The target was a Patulibacter protein containing an RNA polymerase sigma factor 70 region 4 type 2 domain, and the sequence used may cover only part of it.

Target sequence: MAGRERWNEQLMAREVTVDEAAALLPWPQREALALLADGELGYSEIAGITGASRGSVARTVVAARIGIADRMGGTHVADELGRECWAAAIQIAAAIDGESWAIDGRLAAHRERCPRCRAAERGLEQATRACEAWRPDPPRPGWRERTLRRCGAGGIGRST

The binder was a 64-residue minibinder.

Starting sequence: MPNLTARQRRFLKERGAAFLLDRLGIDPDSPEAEALRDALSDEVGIALYMVLRRERYYAEEDDD

Predicted structure:
């Protein structure tokens, strides 16, 4: 069990790009990161656009970033976080994003003593850096082939 | 819809335009794409984003 798990994690880490990791996210997580990507929109604007609360957006951003980091690194950090770790991760992500967020000093002490929380912090930072290269809204794969088929050049019988 | 700055509105409009181009199968680097982007008002582009966002993100899993 453990050896197979480590083998799978190692294999996935070597082959997963930020674009591939993001494509595996649930679409609300992908959308939230896409809207955040260039720094033009904050959590309040994203909440309004998507019909969510600001708090829900903050949780979604954390889930998205840790999900990307786990997929790129072959890790399972998201599965191991407790309630306090999630609260700390939201505060960390909000700081990364320049968002005003309620500061709870007790979370700083938790961050210092909890290795899962430190792993989440590393994952948030890794995902933030990786997303600088991320193309959140590329043309869908095969757009060129779809265009050619629609024009009927090789589409004998399909355009009848 | 939240109160967006002009820059934020243009950002959202550009995403709506990109989604429309992809749905229509138009090469994003073509003169046709440039003409379409130039023709869209910010309001129409934002409306396109709001209409197409779910299809665009959800449809990537279907890959049609």
């Amino acid at each position: 069990m453990a050896g197979r798990e480590r083998w799978n994690e190692q294999l996935m880490a070597r082959e997963v790009t930020v674009d591939e990791a993001a494509a595996l996210l649930p679409w609300p997580q992908r959308e939230a990161l896409a809207l955040l990507a260039d720094g033009e929109l904050g959590y309040s604007e994203i909440a309004g656009i998507t019909g969510a609360s600001r708090g829900s957006v903050a949780r979604t951003v954390v889930a998205a970033r840790i999900g990307i980091a786990d997929r790129m690194g072959g890790t399972h950090v998201a599965d191991e976080l407790g309630r306090e770790c999630w609260a700390a991760a939201i505060q960390i992500a909000a700081a990364i994003d320049g968002e005003s967020w309620a500061i709870d000093g007790r979370l700083a002490a938790h961050r210092e003593r909890c290795p899962r929380c430190r792993a989440a912090e590393r994952g948030l930072e890794q995902a933030t850096r990786a997303c600088e290269a991320w193309r959140p809204d590329p043309p869908r794969p095969g757009w060129r082939e779809r265009t050619l088929r629609r024009c009927g050049a090789g589409g004998i019988g399909r355009s009848t | 819809m939240p109160n967006l700055t002009a820059r934020q509105r243009r950002f959202l409009k550009e995403r709506g335009a990109a989604f429309l181009l992809d749905r229509l199968g138009i090469d994003p680097d073509s003169p046709e794409a440039e003409a379409l982007r130039d023709a869209l008002s910010d309001e129409v582009g934002i409306a396109l984003y709001m209409v197409l966002r779910r299809e665009r993100y959800y449809a990537e899993e279907d890959d049609d």

The target site comprised a largely helical stretch from Trp27 to Thr50, together with the loop from Asp137 to Arg140 and the helix after it. The binder faced it mainly with helices 1 and 3. All structures here were computed rather than measured, so every effect on binding is a prediction.

## Variant 1: Pro28Leu and Tyr49His

Here Pro28Leu with Tyr49His sharply lowered predicted binding. The binder's loop residue Pro28 had rested on target Pro139, while Tyr49 in helix 3 had hydrogen-bonded to target Glu31 and touched Leu35. No reliable complex emerged, and either a looser loop or histidine's shorter reach could have been responsible.

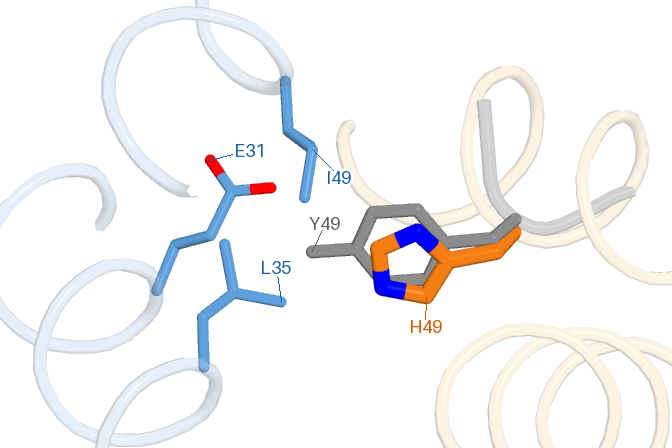
Tyr49His overlaid on the earlier pose near target Glu31, Leu35 and Ile49, with the old side chain gray, the new one orange and target residues blue. In every panel, a dashed line is a polar contact in that particular model; the text follows the consensus of the predictions, so the two can differ.

## Variant 2: Arg7Lys and Tyr49Phe

Binding-wise, the Arg7Lys and Tyr49Phe variant was predicted to be impaired. In helix 1, Lys7 preserved the salt bridge to target Glu40. Phe49 still touched target Leu35 but lacked the hydroxyl that had bonded to Glu31, a plausible though unisolated cause. Binder Glu60 also lost its salt bridge to target Arg30.

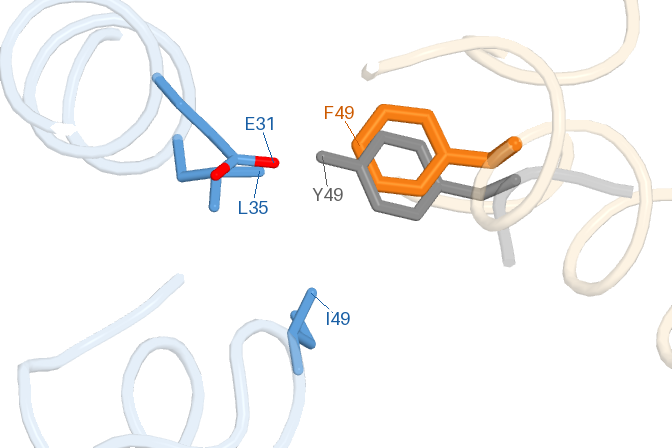
Tyr49Phe beside target Glu31, Leu35 and Ile49.

## Variant 3: Phe19Met and Arg53Tyr

According to the prediction, Phe19Met with Arg53Tyr made the binder better at holding the target. The pose shifted, and position 19 in helix 1 exchanged contact with target Asp137 for Trp27. In helix 3, Tyr53 gave up arginine's salt bridge to target Glu31 but lay against Trp27, Glu31 and Thr50. Binder Arg15 switched its salt bridge from target Asp137 to Glu31.

Burying more of the tryptophan while keeping a partner for the glutamate may explain the gain. Both mutations entered the running best.

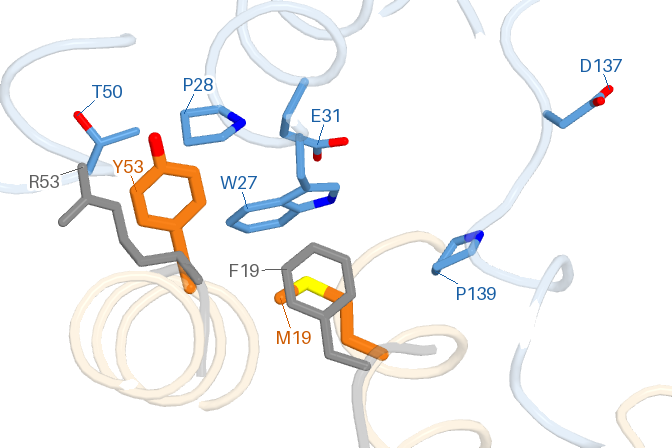
Arg53Tyr and Phe19Met among target Trp27, Glu31, Thr50, Asp137 and Pro139.

## Variant 4: Gly25Ser and Tyr49Val

With Gly25Ser and Tyr49Val in the binder, the complex was expected to be far less stable. Loop residue Gly25 had only grazed target Thr147, whereas Tyr49 had bonded to target Glu31 and contacted Ile49. No dependable pose was found. Valine cannot supply that hydrogen bond, although serine may also have strained the loop.

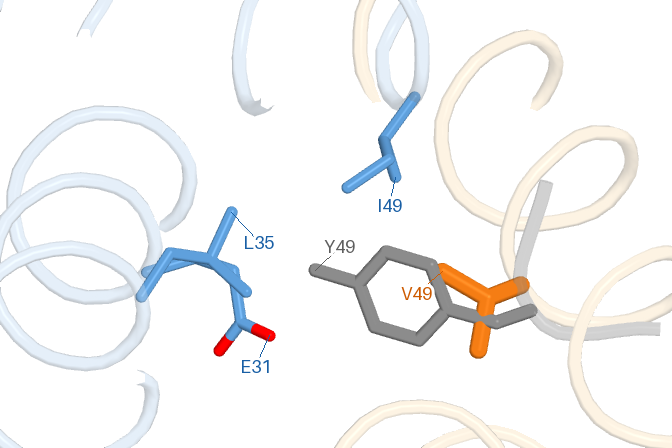
Tyr49Val overlaid on the earlier pose near target Glu31, Leu35 and Ile49.

## Variant 5: Arg56Met

Against the running best, Arg56Met likely lost heavily on predicted binding. Arg56 in helix 3 had lain against target Trp27, close to the like charges of Arg30 and Arg146. Removing that repulsion might have helped, yet the binder's placement became uncertain. Arginine's flat, charged tip may suit the tryptophan ring better than methionine does.

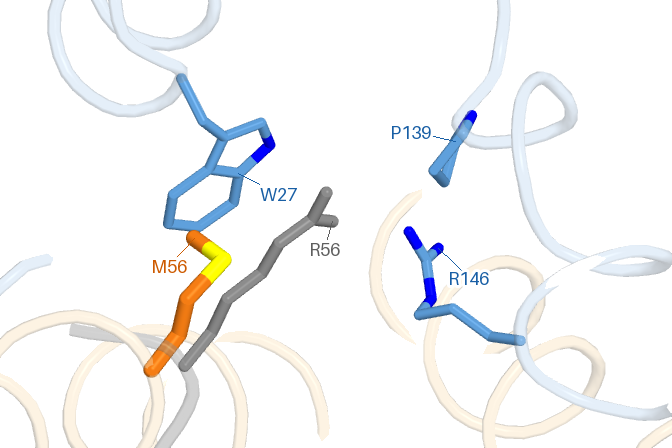
Arg56Met overlaid on the earlier pose near target Trp27, Pro139 and Arg146.

## Variant 6: Arg7His

Computed binding strength for the Arg7His variant seemed far lower than for the running best. Arg7 had formed a salt bridge with target Glu40 and a hydrogen bond to the Asp38 backbone. Histidine, shorter and mostly neutral, probably could not replace these, and no convincing complex formed.

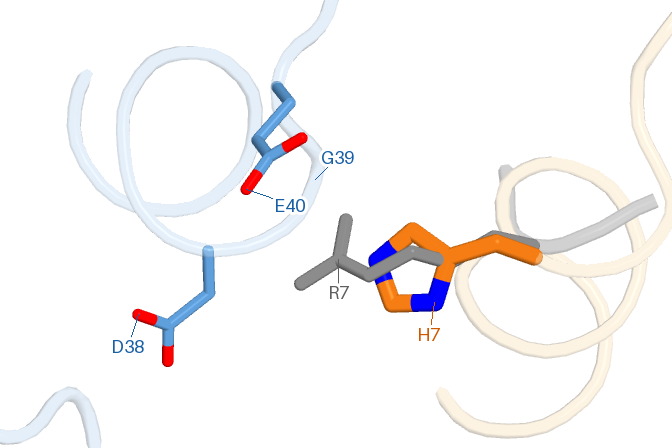
Arg7His overlaid on the earlier pose near target Asp38, Gly39 and Glu40.

## Variant 7: Pro2Ile, Ala18Gly and Glu60Lys

Here Pro2Ile, Ala18Gly and Glu60Lys greatly reduced predicted binding. Pro2 had touched target Glu45, Ala18 had touched Pro139, and Glu60 had brushed the target's Trp27 and Pro28. The variant had no trustworthy pose. Glycine can weaken a helix, but the three effects could not be separated.

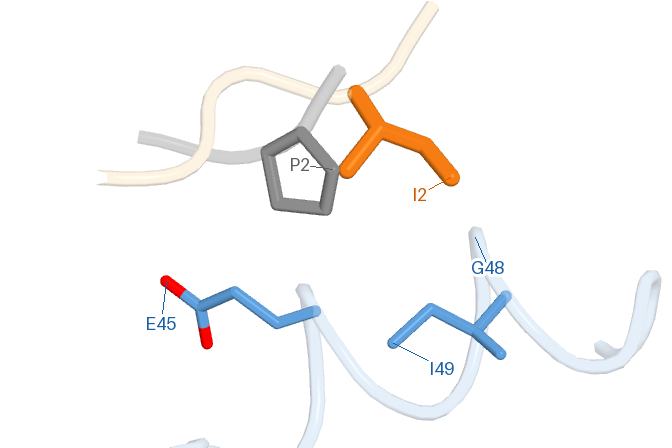
Pro2Ile beside target Glu45, Gly48 and Ile49.

## Variant 8: Arg15Tyr and Arg56Phe

In modelled binding, the Arg15Tyr and Arg56Phe variant was severely impaired. Arg15 had paired with target Glu31, and Arg56 had leaned on Trp27. The model could not place the binder reliably, suggesting that aromatic rings did not compensate for one or both lost charges.

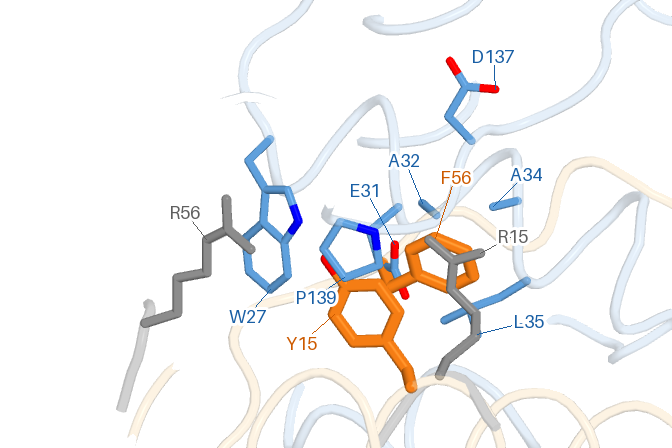
Arg15Tyr and Arg56Phe overlaid on the earlier pose near target Trp27, Glu31, Ala34 and Asp137.

## Variant 9: Phe11Leu

According to the prediction, Phe11Leu made the binder much worse at holding the target. Phe11 in helix 1 had covered target Leu35, Asp38 and Gly39. Leucine is also hydrophobic, but it gave no well-defined complex, so this patch probably needed the ring's broad, flat surface.

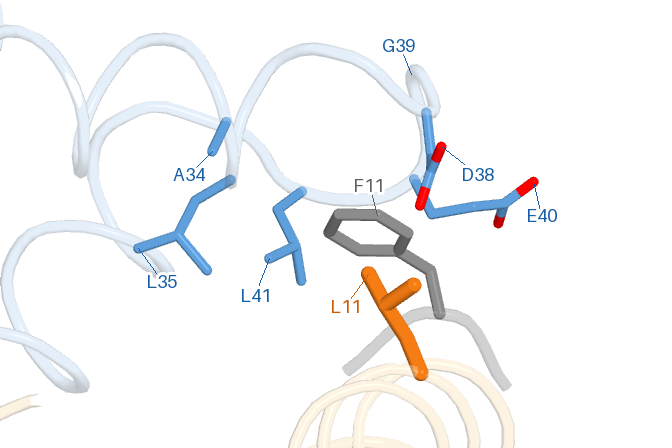
Phe11Leu beside target Leu35, Asp38, Gly39 and Leu41.

## Variant 10: Arg7Phe and Gln8Met

Once the binder acquired Arg7Phe and Gln8Met, the modelled complex was much less stable. Arg7 had engaged target Glu40 and the Asp38 backbone, while Gln8 had bonded to the Glu40 backbone and touched Leu41. Neither replacement side chain can donate a hydrogen bond, which may explain why no credible pose remained.

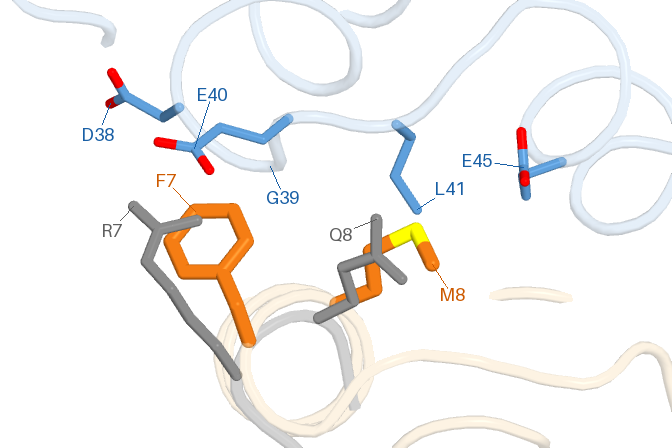
Arg7Phe and Gln8Met overlaid on the earlier pose near target Asp38, Glu40 and Leu41.

## Variant 11: Tyr57Lys

Against the running best, Tyr57Lys won on predicted binding. Both tyrosine and lysine at this helix 3 position rested on the target's Pro28, so the contacts did not explain the gain. The ring was evidently dispensable in this pose, and Lys57 was carried forward.

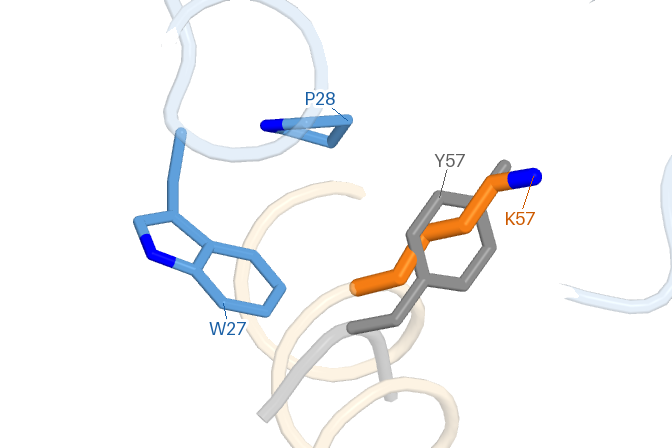
Tyr57Lys beside target Trp27 and Pro28.

## Variant 12: Phe11Asn and Arg56Ile

Predicted binding strength for Phe11Asn with Arg56Ile fell far below that of the running best. The mutations removed the ring covering target Leu35, Asp38 and Gly39, and the arginine against Trp27. No reliable arrangement emerged, consistent with the earlier single mutations at both positions.

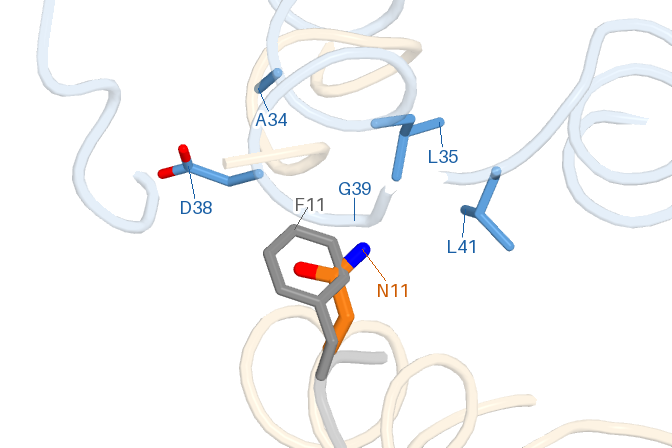
Phe11Asn overlaid on the earlier pose near target Leu35, Asp38 and Gly39.

## Variant 13: Gly16Ala, Asp42Pro and Arg54Ala

Here Gly16Ala, Asp42Pro and Arg54Ala kept predicted binding roughly steady. Positions 16 and 42 made no lasting target contact before or after, and alanine removed only Arg54's glancing contact with target Thr50 and Gly51. These positions appeared peripheral, and the running best stayed as it was.

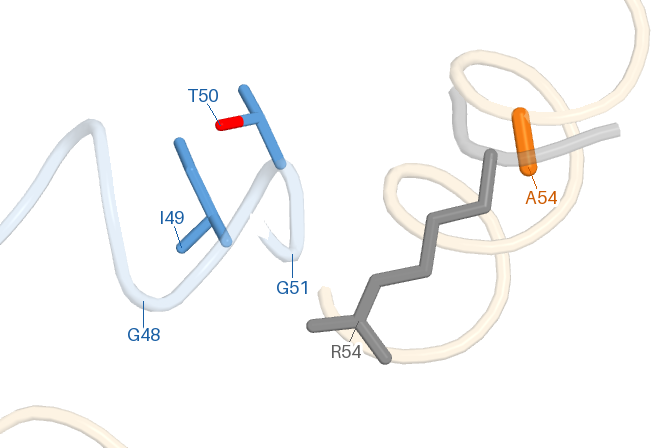
Arg54Ala near target Ile49, Thr50 and Gly51.

## Variant 14: Met50Arg and Tyr53Arg

As for binding, the Met50Arg and Tyr53Arg variant was predicted to be badly impaired. Met50 in helix 3 had nestled against target Ile49, whereas Arg50 hydrogen-bonded to that residue's backbone instead. Arg53 still touched target Trp27 and Thr50 but lost contact with Glu31. The new hydrogen bond apparently did not repay the lost packing, though neither mutation was isolated.

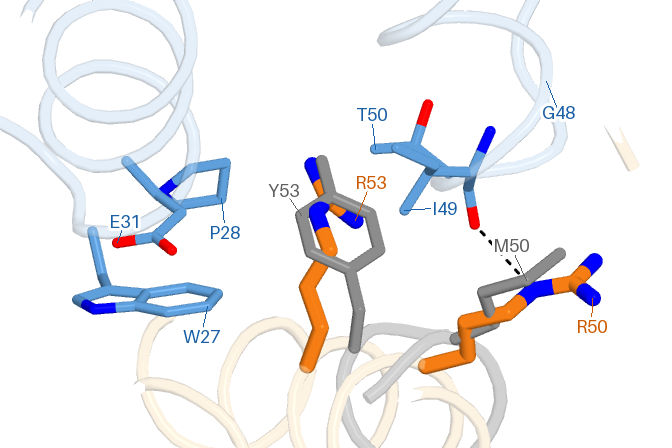
Tyr53Arg and Met50Arg among target Trp27, Glu31, Ile49 and Thr50.

## Variant 15: Gly16Ala, Asp42Glu and Glu61Ala

According to the prediction, Gly16Ala, Asp42Glu and Glu61Ala improved the binder's hold on the target. None of these positions made lasting target contact before or after. Elsewhere, binder Pro2 regained contact with target Ile49, and Tyr49 stopped packing against target Glu31 while keeping its hydrogen bond. The new residues favor helices and may have steadied the fold, although Gly16Ala had also appeared in a tie. All three joined the running best.

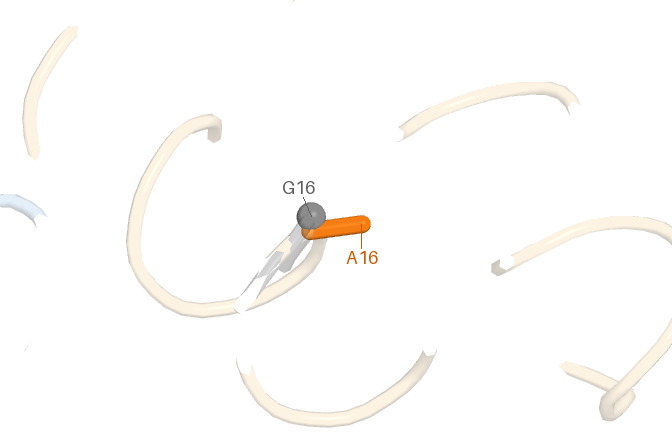
Gly16Ala, with no target residue close enough to be drawn.

## Variant 16: Arg15Phe

With Arg15Phe, the complex was expected to be far less stable. Arg15 had formed a salt bridge with target Glu31 and touched Pro139. Phenylalanine left the pose unresolved, probably because it could not pair with the glutamate, a limitation shared by the tyrosine tried earlier.

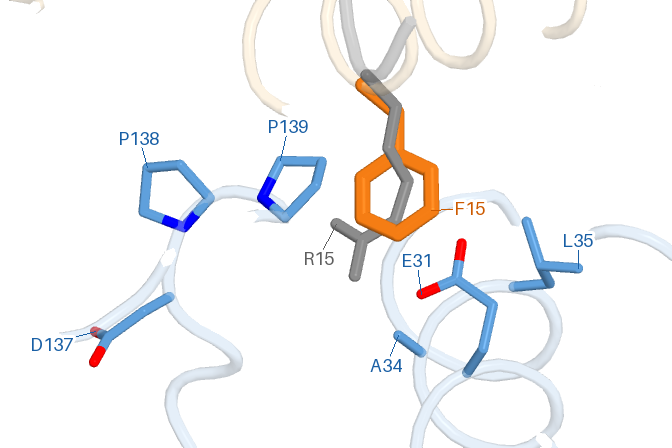
Arg15Phe overlaid on the earlier pose near target Glu31, Asp137 and Pro139.

## The final design

Variant 15 was the best overall, with a confidently modelled interface and far better predicted binding than the start. It carried Gly16Ala, Phe19Met, Asp42Glu, Arg53Tyr, Tyr57Lys and Glu61Ala.

Final sequence: MPNLTARQRRFLKERAAAMLLDRLGIDPDSPEAEALRDALSEEVGIALYMVLYRERKYAEADDD

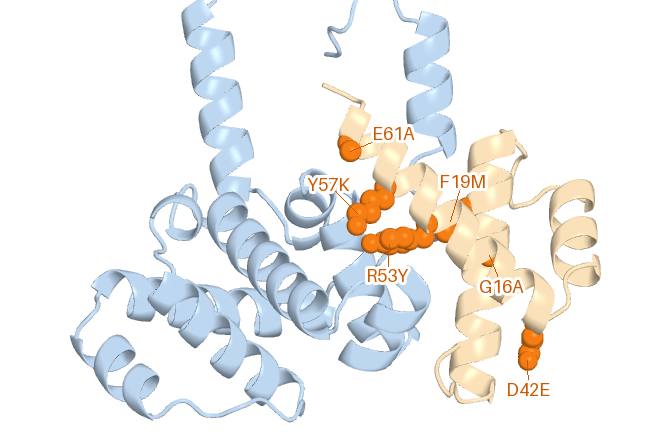
The whole final complex, with the target pale blue, the binder pale orange and side chains that differ from the start as orange spheres.

## What this target wants from a binder

On helix 1, the predictions favored Arg7 for target Glu40 and the nearby backbone, the broad ring of Phe11 over target Asp38 and Gly39, and Arg15 for target Glu31. On helix 3, they favored Arg56 against target Trp27, despite neighboring positive charge, and lysine over tyrosine at position 57.

Evidence from combined mutations was less certain. It supported a hydrogen-bonding Tyr49 at target Glu31, Gln8 at the Glu40 backbone, hydrophobic Met50 against target Ile49, and Met19 with Tyr53 around target Trp27. Helix-favoring residues away from the interface may also have helped.

The predictions argued against shrinking Phe11, removing the positive charge at binder positions 7, 15 or 56, and trading the packing at positions 50 and 53 for a pair of arginines.